Side-chain swaps in a nanobody modelled against a Cryobacterium DNA mismatch repair protein

The starting design was a 112-residue nanobody that sat across strands, loops and a helix of its target, a DNA mismatch repair protein from Cryobacterium (possibly a single domain of it). All structures and binding outcomes described here came from computation, not measurement. Residues are numbered sequentially along each chain, without an antibody numbering scheme.

Target sequence: MTTLIAPIARIRGREFIPVRERLWRVVDPLGAVIGYLECHAGIDGERYSARRIVFAMRTRDLGVFCRIEDAIDCFR

Starting nanobody sequence: EVQLVESGGGLVQAGGSLRLSCVASGITSNLTFMAWYRQPPGNERDWVATILGSLTDYADSVKGRFTVSRDNAKNTLYLQMNSLEPEDTATYYCWDGIRGIWGQGTLVTVSS

Predicted starting complex, target first:
């Protein structure tokens, strides 16, 4: 089945809206897009990165982590 | 090729319990980011529960009654549904948040 509706998953008051495979837009409780969560496949296993929006078109890297929880914690 | 197959749906009386399973095939890594959604008859697909690493969260309407869990050794996601009400009647879908894929769904009907 092709995706007909963009699914939203909510964790710790943040919504994760899929942009594409392995990439999610992170939205705060007020509806503002605050950053991106990405899963990277590699030879050593999966890594997770978090980037925060600082301006409409610019982001800042918050880190790359082995555990998805640690990447999510960057958006607290 | 990755596939998700839900099972465990059926007809159950209000107040009853049911456990849904979602078996992932073709995946060689853990089921890190998974969720359950449901589509009531004539309505849109609604979020139910998410498991993300060790973190879980639930829609307010199911909190306290539903529990999401996973067994990575079996590549299986579970949804334990207790204290079922007629409003829980829906087709339940599992979703892999990493790969963006859906299962085909399993129908749950809760009778009064």
């Amino acid at each position: 089945m092709t995706t007909l509706i963009a699914p939203i998953a909510r964790i710790r008051g943040r919504e994760f809206i899929p942009v594409r495979e392995r990439l999610w837009r992170v939205v705060d409780p007020l509806g503002a897009v605050i950053g991106y969560l990405e899963c990277h496949a590699g030879i050593d296993g999966e890594r997770y990165s978090a980037r925060r929006i600082v301006f409409a078109m610019r982001t800042r890297d918050l880190g790359v982590f082995c555990r998805i929880e640690d990447a999510i914690d960057c958006f607290r | 090729e990755v596939q998700l197959v839900e099972s465990g749906g059926g007809l159950v009386q209000a107040g009853g319990s049911l456990r849904l399973s979602c078996v992932a095939s073709g995946i060689t890594s853990n089921l890190t980011f998974m969720a359950w959604y449901r589509q009531p008859p004539g309505n849109e697909r609604d979020w139910v529960a998410t498991i993300l690493g060790s973190l879980t969260d639930y829609a307010d309407s199911v909190k306290g009654r539903f529990t999401v869990s996973r067994d990575n050794a079996k590549n299986t996601l579970y949804l334990q549904m207790n204290s079922l009400e007629p409003e829980d009647t829906a087709t339940y879908y599992c979703w892999d948040g990493i790969r963006g894929i859906w299962g085909q769904g399993t129908l749950v009907t809760v009778s009064s």

In CDR1 of the binder, Thr32 lay against target Tyr48 and Ile68, and Phe33 against target Ala9 and Trp24. CDR2 reached the target's helix, with Leu52 on Ile68 and Ile72 and Ser54 hydrogen bonded to Glu69. In CDR3, Ile98 rested on target Arg22, Trp24 and Cys39, while Trp95 joined framework Tyr37 and Trp102 around target Pro7.

The first candidate combined Phe33Leu in CDR1 with Asp57Gln in CDR2 and scored below the starting design. The smaller leucine kept target Trp24 but exchanged target Ala9 for Ile8. Gln57 left target Ile11 and hydrogen bonded to the backbone of target Arg10, and binder Leu55 also lost Ile11. Poorer cover of this hydrophobic strand surface may have outweighed the new bond, although the two swaps were not separated.

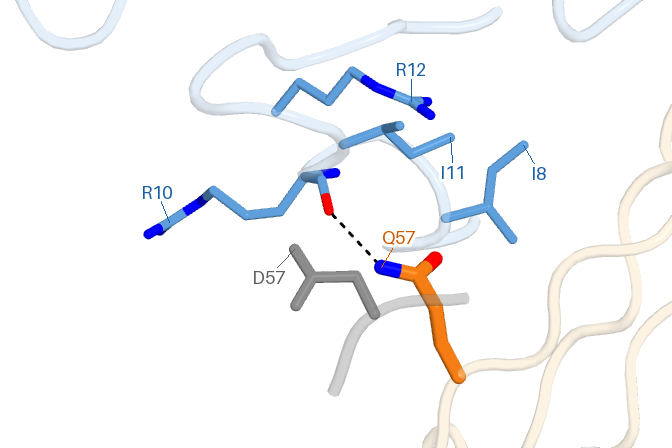
Asp57Gln near target Ile8, Arg10, Ile11 and Arg12, with the old side chain gray, the new one orange and the target's residues blue. Each close-up shows one of several predicted models, with close polar atoms joined by dashes; the text goes by what most predictions agree on, which may be fewer bonds.

Gly97Arg, in CDR3, was strongly disfavored by the calculation. The glycine had hydrogen bonded through its backbone to target Trp24, whereas the arginine variant could not be placed reliably. A long, charged side chain may be hard to accommodate among the largely nonpolar residues there.

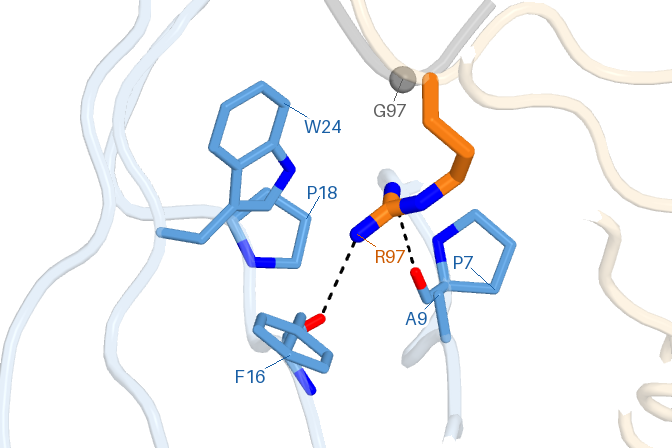
Gly97Arg with target Pro7, Ala9, Phe16, Pro18 and Trp24.

Pairing Gly53Tyr with Asp57Trp, both in CDR2, gave a candidate that scored far below the starting design. Gly53 had only grazed target Ile68 and Glu69, and Asp57 had leaned on target Ile11. No dependable binding mode emerged. Two large rings could have crowded the loop, but either might have been responsible.

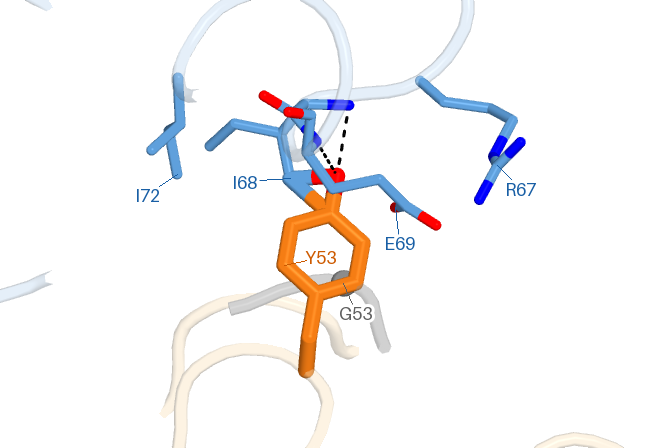
Gly53Tyr with target Arg67, Ile68, Glu69 and Ile72.

With Leu52Asp and Leu55Ser in CDR2, the nanobody was predicted to bind more weakly. Leu52 had covered target Ile68 and Ile72, and Leu55 had touched target Ile11, Arg12 and Glu69. The variant's position was uncertain, so any explanation is tentative. Both swaps brought polar groups to a partly hydrophobic surface, and the aspartate would have added negative charge near target Glu69.

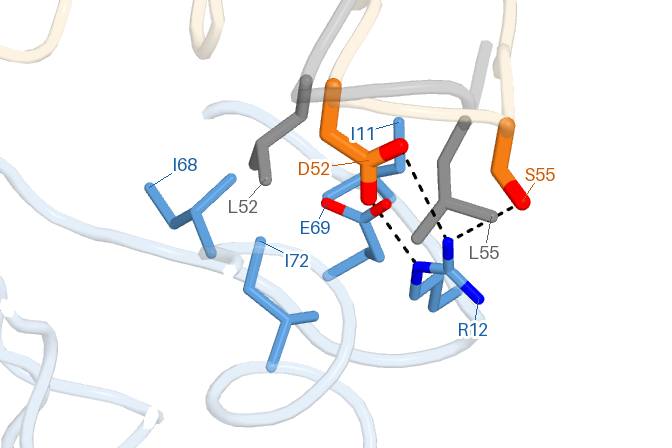
Leu52Asp and Leu55Ser with target Ile11, Arg12, Ile68, Glu69 and Ile72.

Gly53Tyr together with the CDR3 swap Arg99Tyr was disfavored by the calculation. Arg99 had formed a salt bridge with target Glu46, while also lying near the like charge of target Arg22. Tyrosine would remove both the attraction and the repulsion, but the model gave no trustworthy arrangement to inspect. Both candidates containing Tyr53 had lost ground, which cast suspicion on it without isolating it.

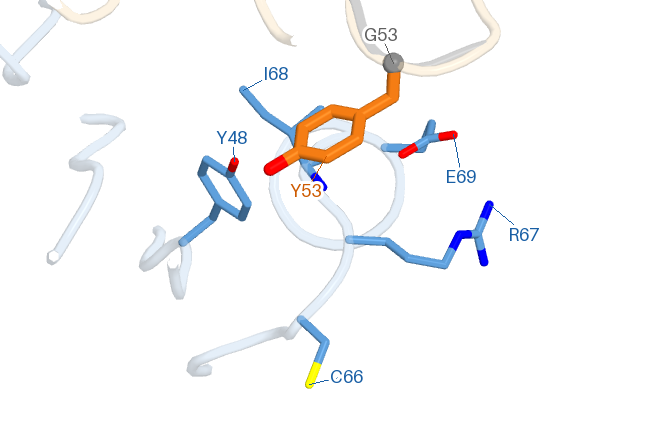
Gly53Tyr, with the variant laid onto the earlier design's pose, beside target Tyr48, Cys66, Arg67, Ile68 and Glu69.

Gly97Gln scored above the starting design. In place of the glycine's backbone bond to target Trp24, the glutamine packed against target Ala9 and Trp24 and hydrogen bonded to the backbone of target Pro7. Binder Leu52 gained target Phe16, and binder Trp95 traded target Pro18 for Ala6. A hydrogen bond from binder Ser54 to target Glu69 was lost, as was the backbone pairing of binder Ile98 with target Arg22. A neutral side chain apparently filled space that glycine had left empty, without the charge of arginine. This became the best design so far.

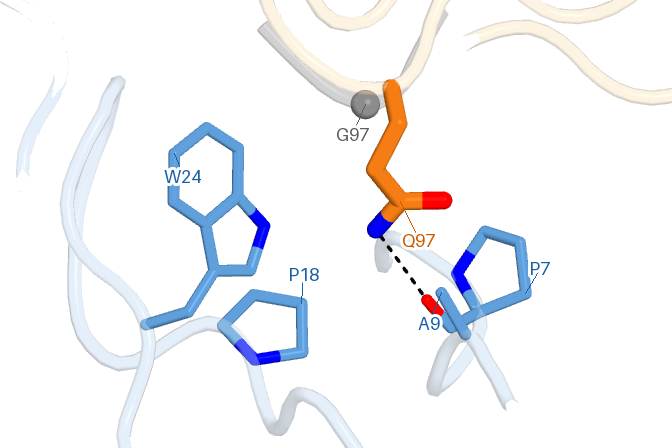
Gly97Gln with target Pro7, Ala9, Pro18 and Trp24.

On that background, Thr56Tyr in CDR2 left the prediction essentially unchanged. The threonine's backbone had hydrogen bonded to target Arg12, while the tyrosine only brushed target Ile11, and binder Ser54 regained its bond to target Glu69. The ring seemed to find little surface to cover, and the swap was not kept.

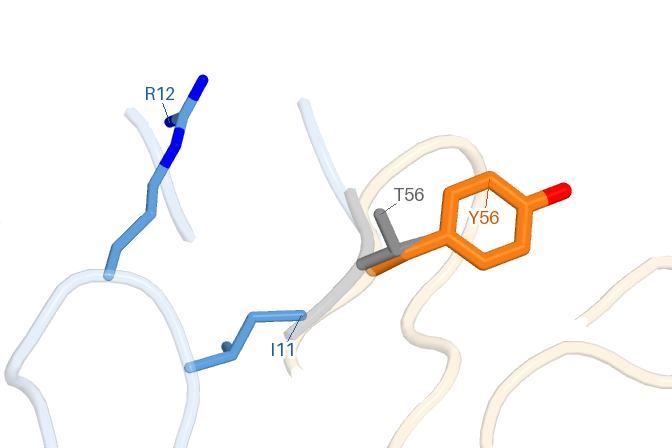
Thr56Tyr with target Ile11 and Arg12.

The CDR3 swap Ile98Trp was predicted to bind much more weakly than the best design so far. Isoleucine had fitted against target Arg22, Trp24 and Cys39, and with tryptophan the complex had no well-defined pose. The rigid double ring was probably too large for that site.

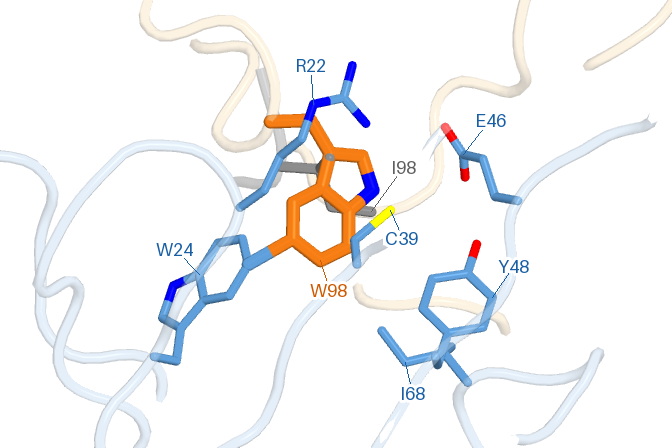
Ile98Trp with target Arg22, Trp24, Cys39, Glu46, Tyr48 and Ile68.

Ile98Tyr also scored far below the best design so far. Again no reliable placement replaced the isoleucine's packing against target Arg22, Trp24 and Cys39. Together, the two aromatic swaps suggested that this site suits a compact, branched side chain better than a broad ring. Ile98 was retained.

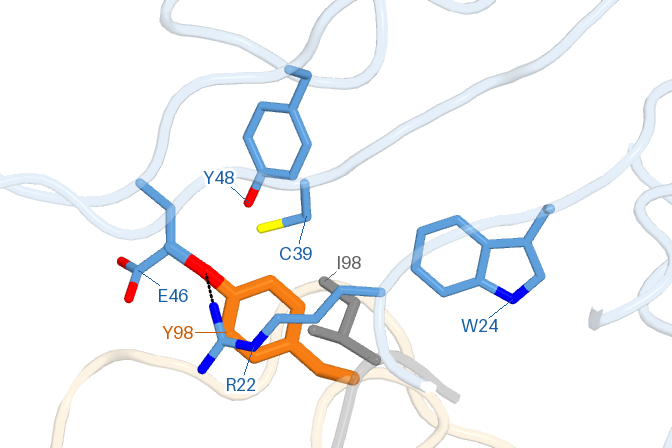
Ile98Tyr with target Arg22, Trp24, Cys39, Glu46 and Tyr48.

Leu55Ser, now on its own, was disfavored by the calculation. Serine still touched target Ile11, as leucine had, but offered much less nonpolar surface. Binder Phe33, Thr50 and Ile98 gained contacts with target Ile68, Ile11 and Tyr48, respectively, while binder Ser29 lost its hydrogen bond and packing with target Glu46, and binder Leu52 lost target Phe16. With changes in both directions, the contacts did not settle the cause, though weaker burial of Ile11 was plausible.

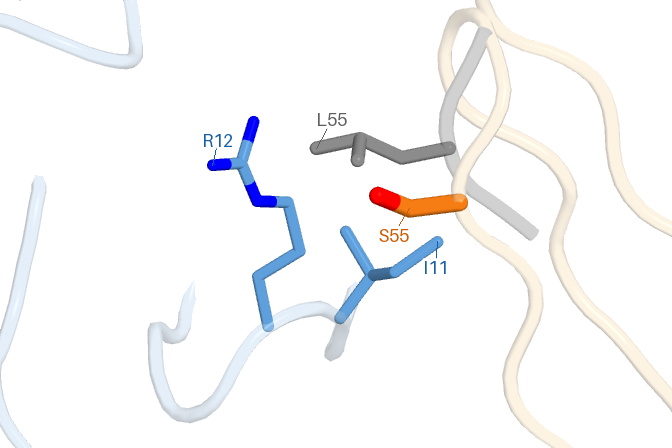
Leu55Ser with target Ile11 and Arg12.

The candidate carrying Ser54Gly in CDR2 scored about level with the best design so far. Both residues hydrogen bonded to target Glu69 through the backbone, which needs no side chain and may explain the tolerance. Binder Ser29 lost its contacts with target Glu46 at no evident net cost. Serine stayed in place.

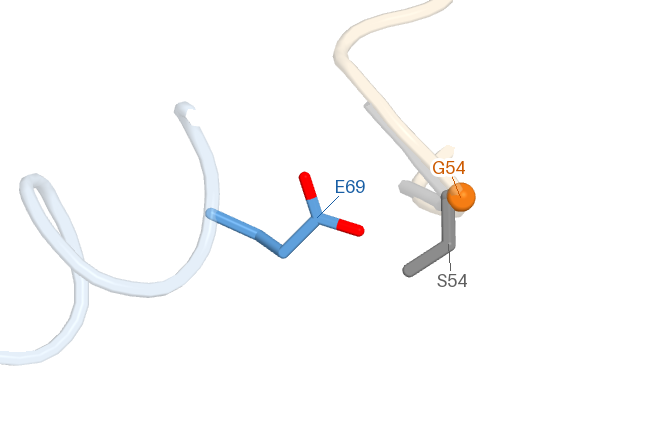
Ser54Gly with target Glu69.

Thr32Val in CDR1 and Gln97Tyr in CDR3, made together, were favored by the calculation. Thr32 had by then been hydrogen bonding to target Tyr48 and touching target Ile68; valine, similar in shape but without a hydroxyl, packed against both. Tyr97 gave up the glutamine's bond to the target Pro7 backbone and its contact with target Trp24, and lay against Pro7 and Ala9. Each swap thus exchanged a hydrogen bond for nonpolar contact, and aromatic rings often pack well on proline. Their separate contributions were unknown, and both were carried forward as the best design so far.

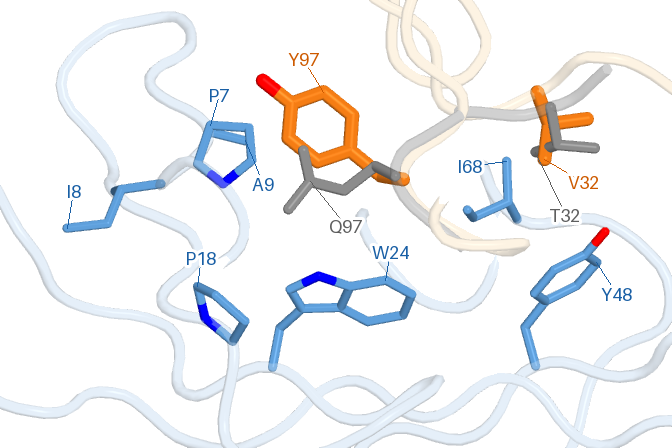
Gln97Tyr and Thr32Val with target Pro7, Ile8, Ala9, Pro18, Trp24, Tyr48 and Ile68.

Tyr97Ala was predicted to bind far more weakly. Alanine touched only target Trp24, giving up target Pro7 and Ala9. Binder Tyr37, Trp47 and Ser54 gained contacts with target Ile8, Arg10 and Glu69, while binder Val32, Leu52 and Thr56 lost theirs with target Tyr48, Phe16 and Arg12. The size of the drop from this single swap suggested that the ring's packing was an important part of the interface.

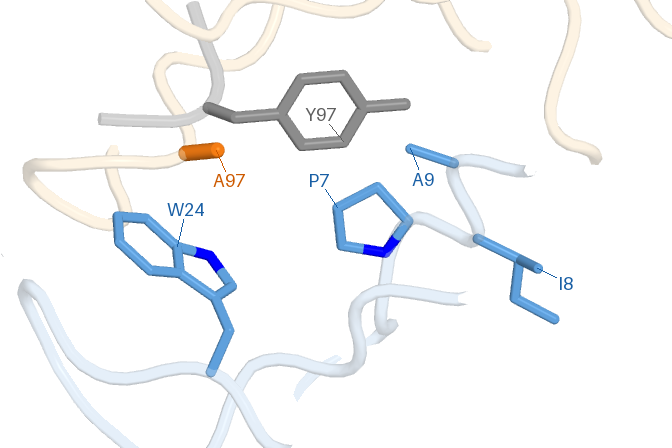
Tyr97Ala with target Pro7, Ile8, Ala9 and Trp24.

Leu52Gly, in CDR2, scored above the best design so far. Leucine had contacted target Ile11, Phe16, Ile68 and Ile72, whereas glycine merely skimmed target Ile11, Ile68 and Glu69. Elsewhere, binder Phe33 moved from target Phe16 to Ile68, framework Tyr37 hydrogen bonded to the target Ile8 backbone, and framework Trp47 met target Arg10. Binder Val32 lost target Tyr48, and binder Thr56 lost its bond to target Arg12. The local contacts did not explain the gain, and the same framework contacts had appeared with Tyr97Ala. Removing the side chain may have let the loop settle more comfortably against the helix. Gly52 was carried forward.

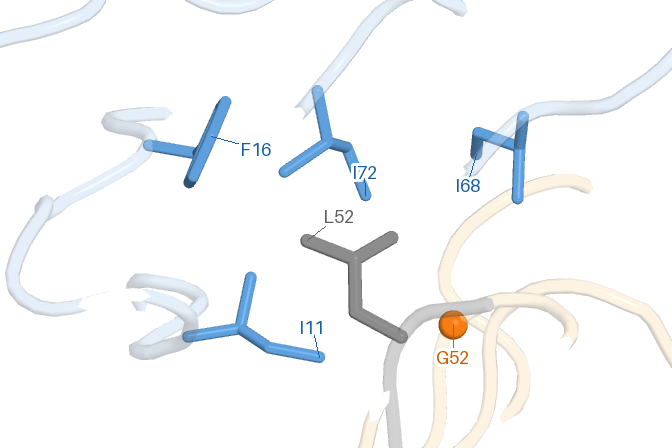
Leu52Gly with target Ile11, Phe16, Ile68 and Ile72.

The calculation strongly disfavored Gly52Asn. Where glycine had lain lightly against target Ile11, Ile68 and Glu69, asparagine yielded no credible pose. It may have restored bulk without leucine's hydrophobic compensation, placing an amide among isoleucines. That reading was consistent with the earlier candidate containing Asp52.

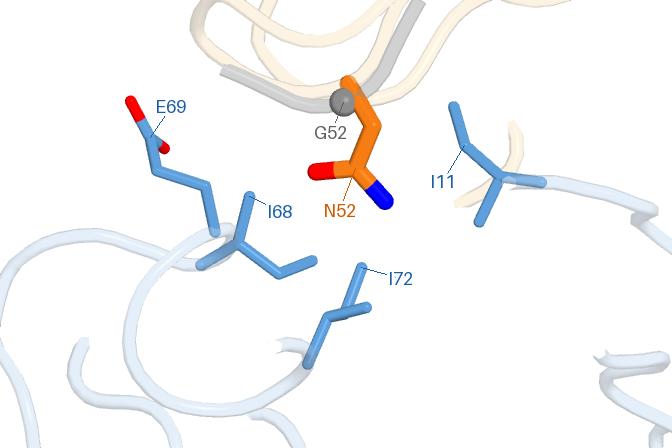
Gly52Asn with target Ile11, Ile68, Glu69 and Ile72.

Tyr97Leu scored below the best design so far. Like alanine, leucine touched target Trp24 instead of target Pro7 and Ala9. Binder Phe33 exchanged target Ala9 for Phe16 and binder Trp95 lost target Ala6, and a new salt bridge from binder Asp57 to target Arg10 did not make up the difference. Hydrophobicity alone seemed insufficient at position 97, since both residues that had featured in improvements, glutamine and tyrosine, reached Pro7 and Ala9.

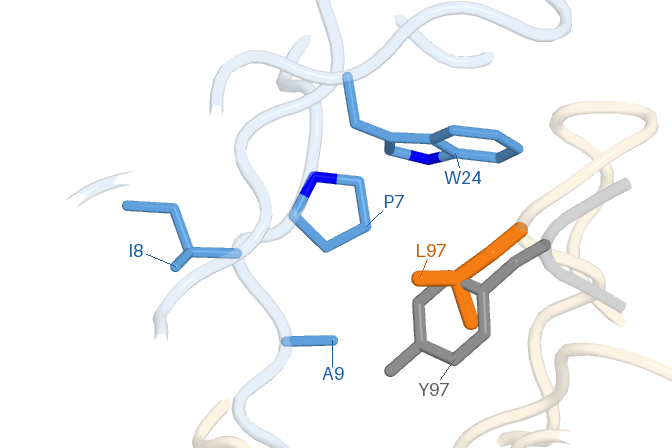
Tyr97Leu with target Pro7, Ile8, Ala9 and Trp24.

The best design overall carried Thr32Val, Leu52Gly and Gly97Tyr relative to the start. It was predicted to bind far more tightly than the starting nanobody, and its interface was modelled with confidence.

Final nanobody sequence: EVQLVESGGGLVQAGGSLRLSCVASGITSNLVFMAWYRQPPGNERDWVATIGGSLTDYADSVKGRFTVSRDNAKNTLYLQMNSLEPEDTATYYCWDYIRGIWGQGTLVTVSS

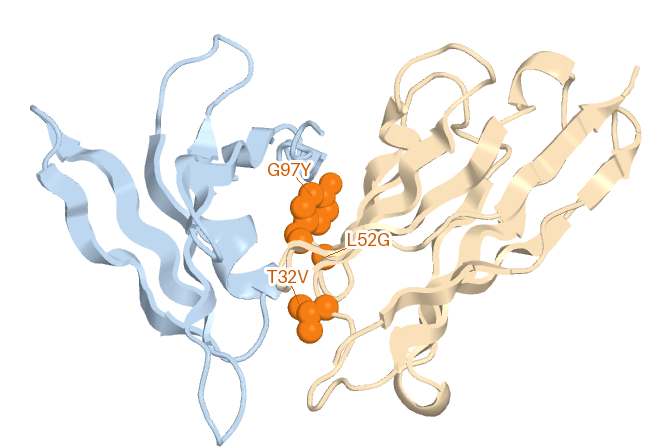
The whole final complex, with the target pale blue, the binder pale orange and the side chains that differ from the start as orange spheres.

For this target, the predictions favored a binder that enclosed target Pro7 with aromatic residues: Tyr37, Trp95, Tyr97 and Trp102. Of these, only position 97 was varied, and it did best with a neutral side chain reaching both Pro7 and target Ala9. Binder Phe33 bridged target Ala9, Trp24 and Ile68, with Val32 also on Ile68, though neither was tested alone. The calculations preferred compact, branched Ile98 against target Arg22 and Cys39, and hydrophobic Leu55 between target Ile11 and the helix. Position 52 did best with no side chain, while positions 54 and 56 tolerated the swaps tried. The predictions argued against arginine, alanine or leucine at 97, large rings at 98, asparagine at 52 and serine at 55, and less conclusively against aspartate at 52 and bulky aromatics at 53 or 57.